Target, a DUF4258 domain-containing protein from Bacillota: MLFYKKERDNLSFPITWVKALAKANRIHVSAHAFDRMGERMIPLDDVMRAIEYGEVIEIQDGPWHFDVKVLFQKATPDKPQFYVVVAASYPEAEIVTVILPDDDEWELCGTMLRRKKQ

Starting nanobody: QVQLVESVGGLVQPGDSLRLSCAASGPTSGVLGYAWFRQVPGKEREFVSHIDRDGLAVYADSVEGRFTISRDSAKRTVYLQMNTLAPEDTAAYYCAALRRGRGSNHLNGFILSWGQGTLVTVSS

Predicted starting complex, target first:
Amino acid sequence: MLFYKKERDNLSFPITWVKALAKANRIHVSAHAFDRMGERMIPLDDVMRAIEYGEVIEIQDGPWHFDVKVLFQKATPDKPQFYVVVAASYPEAEIVTVILPDDDEWELCGTMLRRKKQ
Amino acid sequence: QVQLVESVGGLVQPGDSLRLSCAASGPTSGVLGYAWFRQVPGKEREFVSHIDRDGLAVYADSVEGRFTISRDSAKRTVYLQMNTLAPEDTAAYYCAALRRGRGSNHLNGFILSWGQGTLVTVSS
Repeated sequence: MLFYKKERDNLSFPITWVKALAKANRIHVSAHAFDRMGERMIPLDDVMRAIEYGEVIEIQDGPWHFDVKVLFQKATPDKPQFYVVVAASYPEAEIVTVILPDDDEWELCGTMLRRKKQ
Repeated sequence: QVQLVESVGGLVQPGDSLRLSCAASGPTSGVLGYAWFRQVPGKEREFVSHIDRDGLAVYADSVEGRFTISRDSAKRTVYLQMNTLAPEDTAAYYCAALRRGRGSNHLNGFILSWGQGTLVTVSS
């Protein structure tokens, strides 16, 4: 398995790197993410809060990916839930997309999203 | 490829200060920033601090307020001032030169080169 999961050393380099770049305002919004944010009515401030205060739900670095991506879930469940996909790049981390989680792919375990096994 | 050489670390007491330096030699035209990492035996390397070409510094939460990163472009040297050292700061400290790139498998895609590391021991 090439995935790095949040529960494994939850202070791993990809997570701390993305958060460090976000603190320095070194974040680039891709054209795709910009379109998705408009379609899903997710303002940039909410995306930045998800990175700063949200839960990390997944780290992706599989055999078919060349980028490490960190998925941040929105911290508060009182609004429509979304997650943010951020590529851990330099000199700016890149917001790749924002997603409203599909019940077919994700399940809520307590307050944390987990990808369904299947 | 740019070469990085860290200063000699040391054995210090809790509460002490120590300053590390990292001298860069060779080609630096593709280097956009420098970072310090540290590694406790048996654990993965963890981020400590980063400084970019503009002098903007960022710190891991565990060291913010105690450590200061700086650079001297004329000397091609990066410094890490470590104040109020505690036993949990005991680690091998590594300097890294960073280039434009994407992270891949543990974020190695934008790290151009590593120093050889220097041991800092804070006695318990």

The site combines a helical surface of the target, including F13, P14 and W17, with loops carrying R26, D61, H65 to V68 and A88 to E92. All structures here are modeled, so every effect on binding is a prediction rather than a measurement. Numbering runs sequentially along each chain, and every change is to the binder.

## Variant 1

What does L98M in CDR3 do to the starting design?

Prediction: The variant is a better predicted binder and becomes the working design. Leucine lay against target W17 and Y90; methionine meets F13 and Y90. Its flexible chain may fit these rings better, though the binder also repositions, bringing its H50 to target F13 and its D52 to target W17.

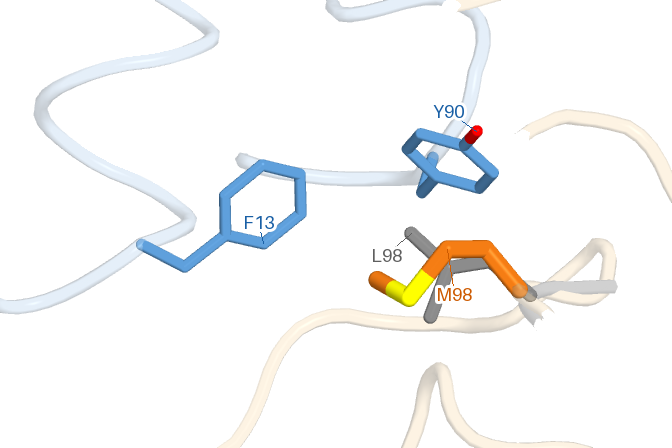
L98M beside target F13 and Y90, with the old side chain gray, the new one orange and target residues blue. The close-ups each come from a single predicted structure, whose polar contacts are dashed; only those that persist from model to model count as bonds in the text.

## Variant 2

How do S104G and N105P in CDR3 fare together?

Prediction: Predicted binding is essentially unchanged, so neither is kept. Position 104 only grazes the target either way. Proline gives up asparagine's hydrogen bond to target D61 and rests against target I59, suggesting that bond is replaceable.

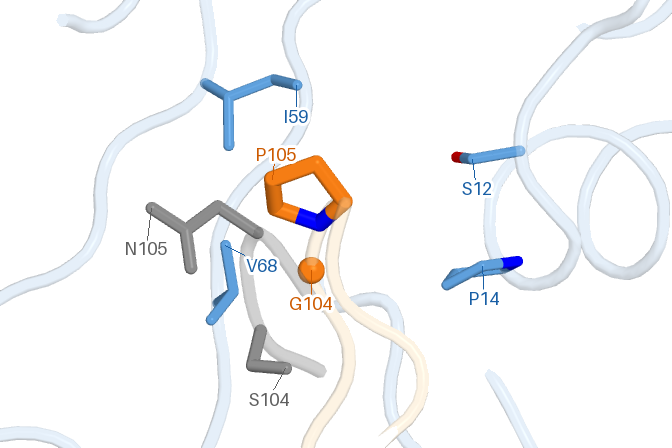
S104G and N105P with target S12, P14, I59 and V68.

## Variant 3

What follows from R100M with N105R in CDR3?

Prediction: Predicted binding is sharply reduced, and both are dropped. Methionine still touches target P91 but cannot keep arginine's salt bridge to E92. R105 gains a bridge to target E7 as the binder shifts. The lost E92 pairing is a plausible cause, though this pair cannot isolate it.

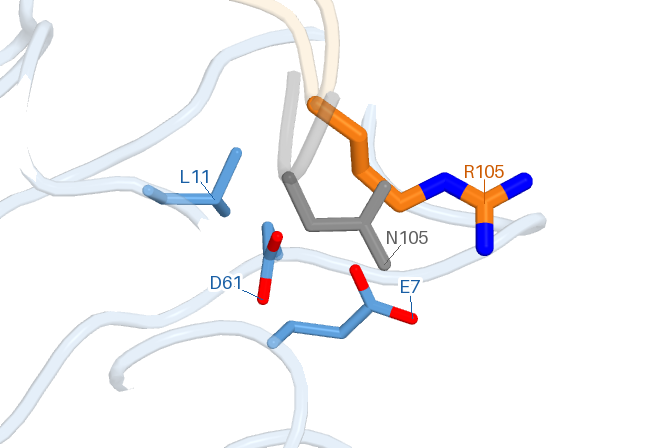
N105R with target E7, L11 and D61.

## Variant 4

What happens with G103M in CDR3?

Prediction: Predicted binding holds level, and glycine stays. Where glycine made little contact, methionine reaches target F13, P14, W17 and A88 to Y90. There is evidently room, but the added contact brings no clear benefit.

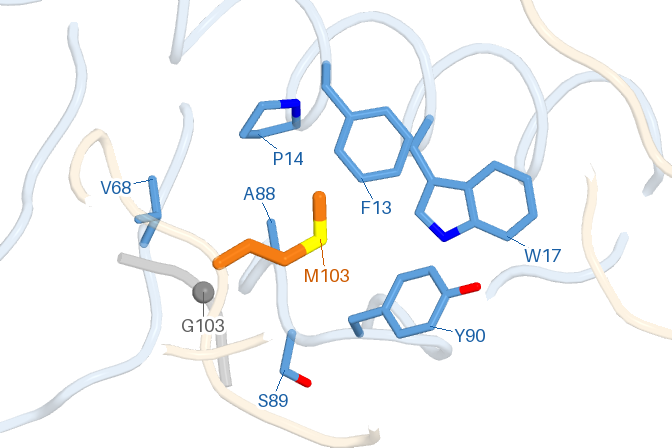
G103M among target F13, P14, W17, A88 and Y90.

## Variant 5

What is the effect of R99Y in CDR3?

Prediction: This is a far poorer predicted binder and is discarded. Arginine only brushed target Y90, yet with tyrosine the complex cannot be placed reliably. The contacts do not explain this; the ring may disturb the loop's shape.

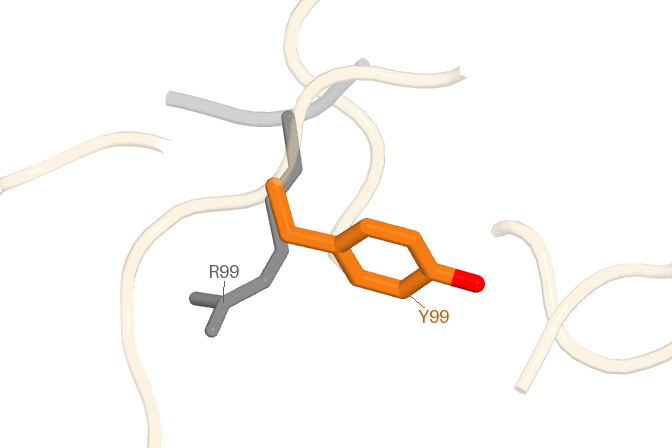
R99Y, with no target residue close enough to draw.

## Variant 6

How does L56V in CDR2 combine with R102K in CDR3?

Prediction: The pair reduces predicted binding and is left behind. The shorter valine loses leucine's contact with target W17. Lysine trades arginine's hydrogen bond to the target F66 backbone for a salt bridge with D67. The binder also moves, and either change could be responsible.

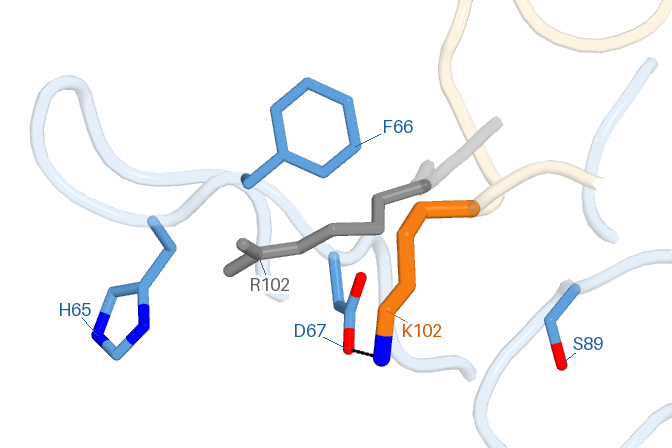
R102K with target H65, F66, D67 and S89.

## Variant 7

What does H50F in CDR2 do?

Prediction: The result is a poorer predicted binder, so histidine stays. Phenylalanine still meets target W17 and Y90, but loses F13 and the hydrogen bond to Y90 as the binder resettles. This spot seems to suit a ring that can also hydrogen-bond.

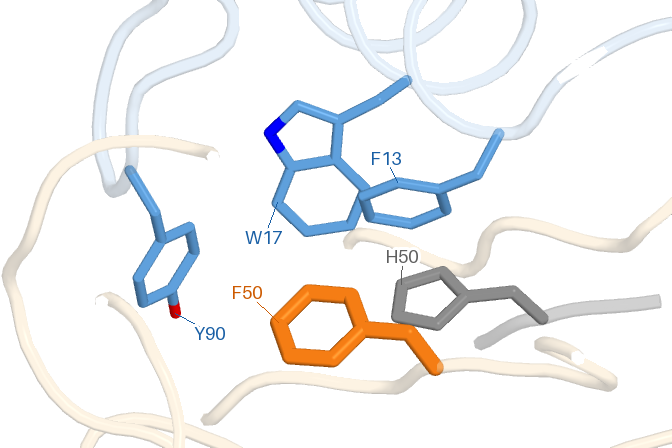
H50F with target F13, W17 and Y90.

## Variant 8

What comes of R99K and N105P in CDR3?

Prediction: Predicted binding is about the same, and neither is adopted. Lysine, like arginine, is long and positive and only skims target Y90. Proline replaces the hydrogen bond to target D61 with simple contact against D61 and V68.

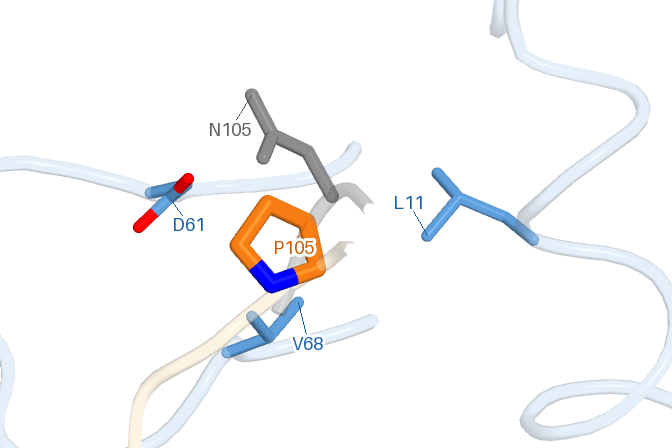
N105P with target L11, D61 and V68.

## Variant 9

How does D54E in CDR2 fare?

Prediction: The change leaves predicted binding much as it was and is not kept. Aspartate scarcely reached target R26, while the longer glutamate forms a salt bridge with it. The cost of shedding water may offset that attraction.

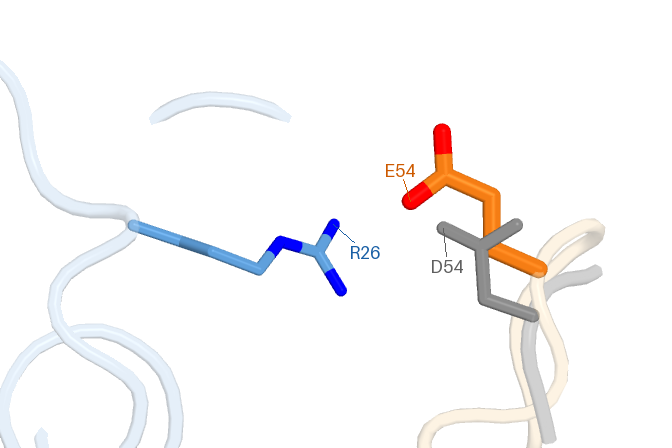
D54E with target R26.

## Variant 10

What do R99K and G103A in CDR3 do together?

Prediction: There is no clear difference in predicted binding, so the working design stands. Lysine again stays marginal to target Y90. Unlike glycine, alanine nestles against target P14 and A88, with a backbone hydrogen bond to A88, but the pair gains nothing evident from it.

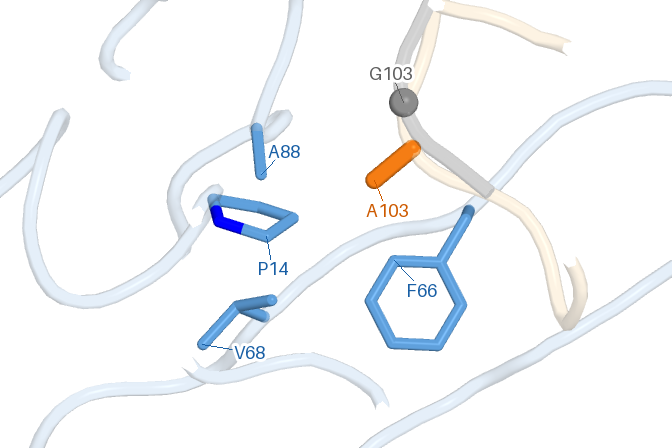
G103A with target P14, F66, V68 and A88.

## Variant 11

What about L56G in CDR2 with S104N in CDR3?

Prediction: Predicted binding is effectively unchanged, and both are set aside. Glycine abandons target W17, while asparagine, longer than serine, hydrogen-bonds to target D61 and touches V68. The binder shifts too. Loss and gain may cancel, or both may matter little.

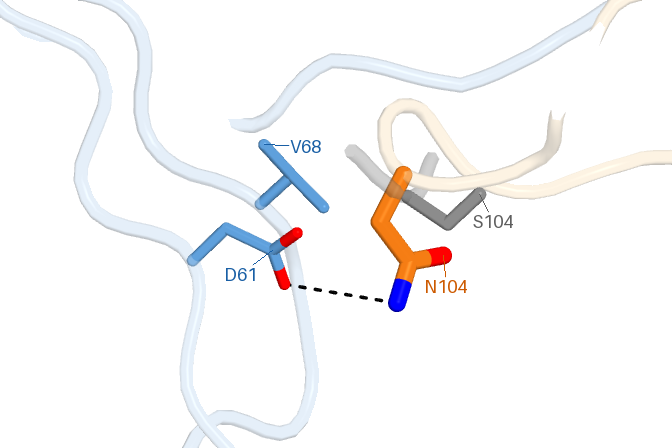
S104N with target D61 and V68.

## Variant 12

What is the effect of G103S in CDR3?

Prediction: Serine makes a poorer predicted binder and is not retained. Like glycine it hardly touches the target, but the binder moves, its H50 leaving target F13 and its D52 and L56 leaving target W17. Since methionine and alanine were tolerated, an unpaired hydroxyl is a likelier problem than size.

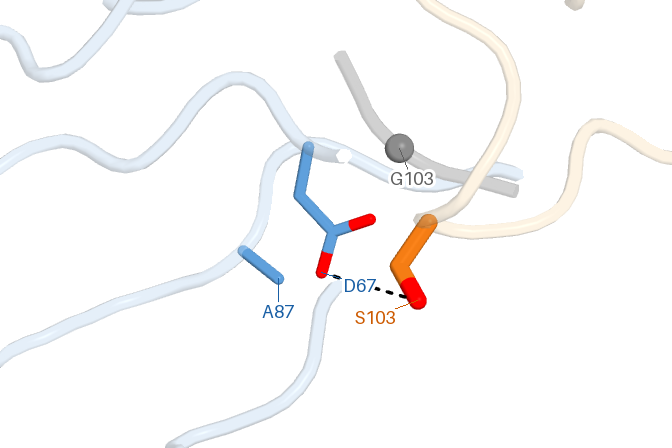
G103S with target D67 and A87.

## Variant 13

What happens with D54S in CDR2?

Prediction: Predicted binding stays about level, and aspartate remains. Serine turns a faint contact with target R26 into a hydrogen bond. With glutamate also making no difference, position 54 appears to need no particular charge.

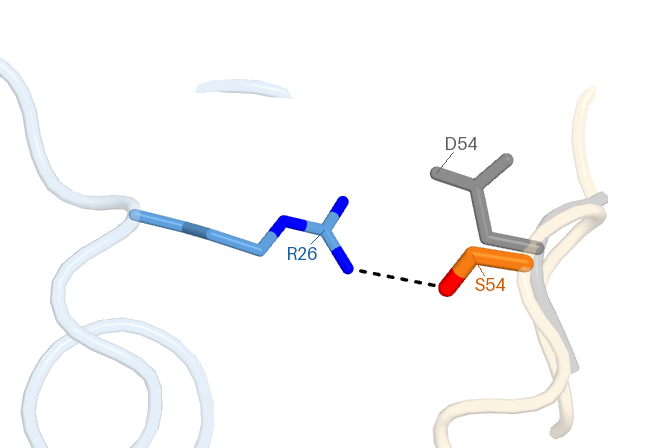
D54S with target R26.

## Variant 14

How does R100N in CDR3 fare?

Prediction: Predicted binding is greatly reduced, so arginine stays. The short, neutral asparagine loses the salt bridge to target E92 and most contact with P91, and the binder shifts. This single change supports the reading of variant 3: position 100 seems to need arginine's reach and charge.

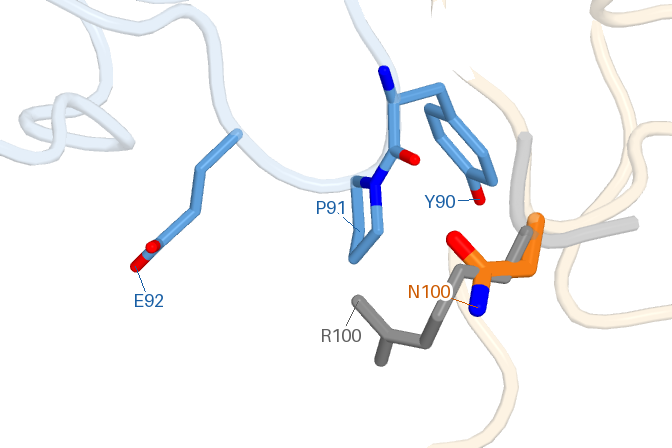
R100N with target Y90, P91 and E92.

## Variant 15

What follows from G103A with N105L in CDR3?

Prediction: Predicted binding is improved, and both join M98 in the working design. Alanine goes beyond glycine's glancing contacts, touching target A88 and bonding backbone to backbone with V68. Leucine exchanges the hydrogen bond to target D61 for contact with E7 and L11, plus a backbone bond to N10. A nonpolar chain plausibly suits L11, and variant 10 hints that alanine is not enough, but leucine is never tested alone.

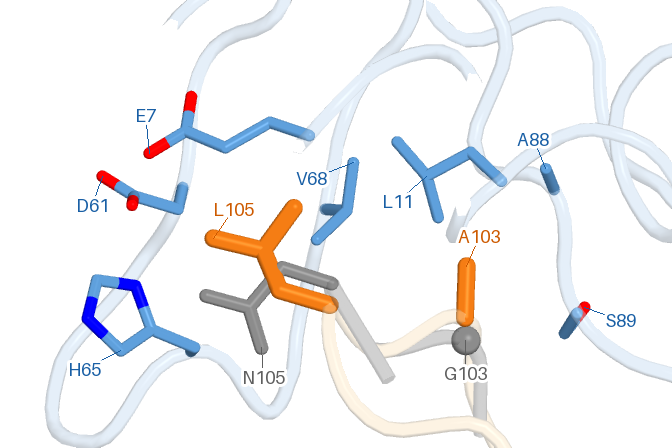
G103A and N105L with target E7, L11, V68 and A88.

## Variant 16

What do L56Y in CDR2 and L105T in CDR3 do together?

Prediction: The variant is a poorer predicted binder, and neither change is kept. Tyrosine lies against target R26 instead of W17. The smaller threonine loses target E7, L11 and N10, only brushing D61. That fits a useful role for L105, though tyrosine may share the blame.

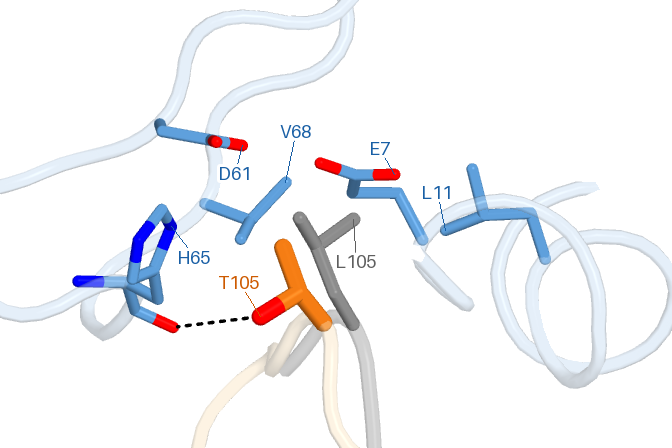
L105T with target E7, L11, D61, H65 and V68.

## What this target wants

The best design is variant 15, carrying L98M, G103A and N105L: QVQLVESVGGLVQPGDSLRLSCAASGPTSGVLGYAWFRQVPGKEREFVSHIDRDGLAVYADSVEGRFTISRDSAKRTVYLQMNTLAPEDTAAYYCAAMRRGRASLHLNGFILSWGQGTLVTVSS

It is a far better predicted binder than the start, with moderate confidence in its modeled interface.

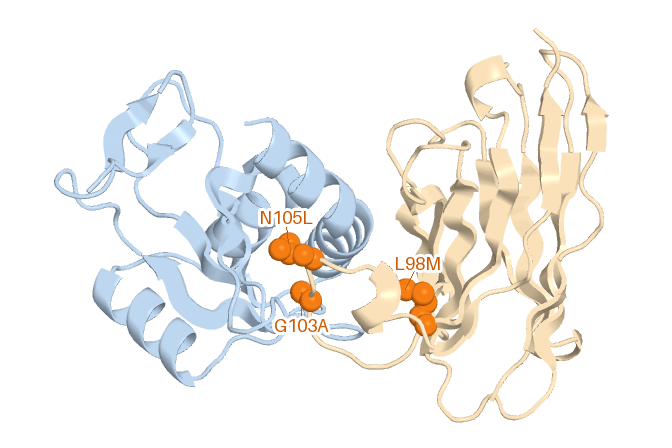
The final complex, target pale blue and binder pale orange, with side chains that differ from the start as orange spheres.

The predictions favor covering the target's aromatic F13, W17 and Y90. The binder does this with flexible, nonpolar M98 and hydrogen-bonding H50, alongside F47 and F110, which were never varied. Binder R100 appears to be the key charged residue, pairing with target E92. Further along CDR3, the favored combination is a small alanine at 103 against target A88 and a nonpolar leucine at 105 against target L11.

The models also favor a long, positive side chain at binder position 99, despite its slight contact. Position 54 is permissive and 104 appears so, while 56 and 102 were never changed alone. The changes to avoid are replacing R100 with a neutral residue, or placing tyrosine at 99, phenylalanine at 50 or serine at 103. Extra contacts or salt bridges do not by themselves ensure better predicted binding.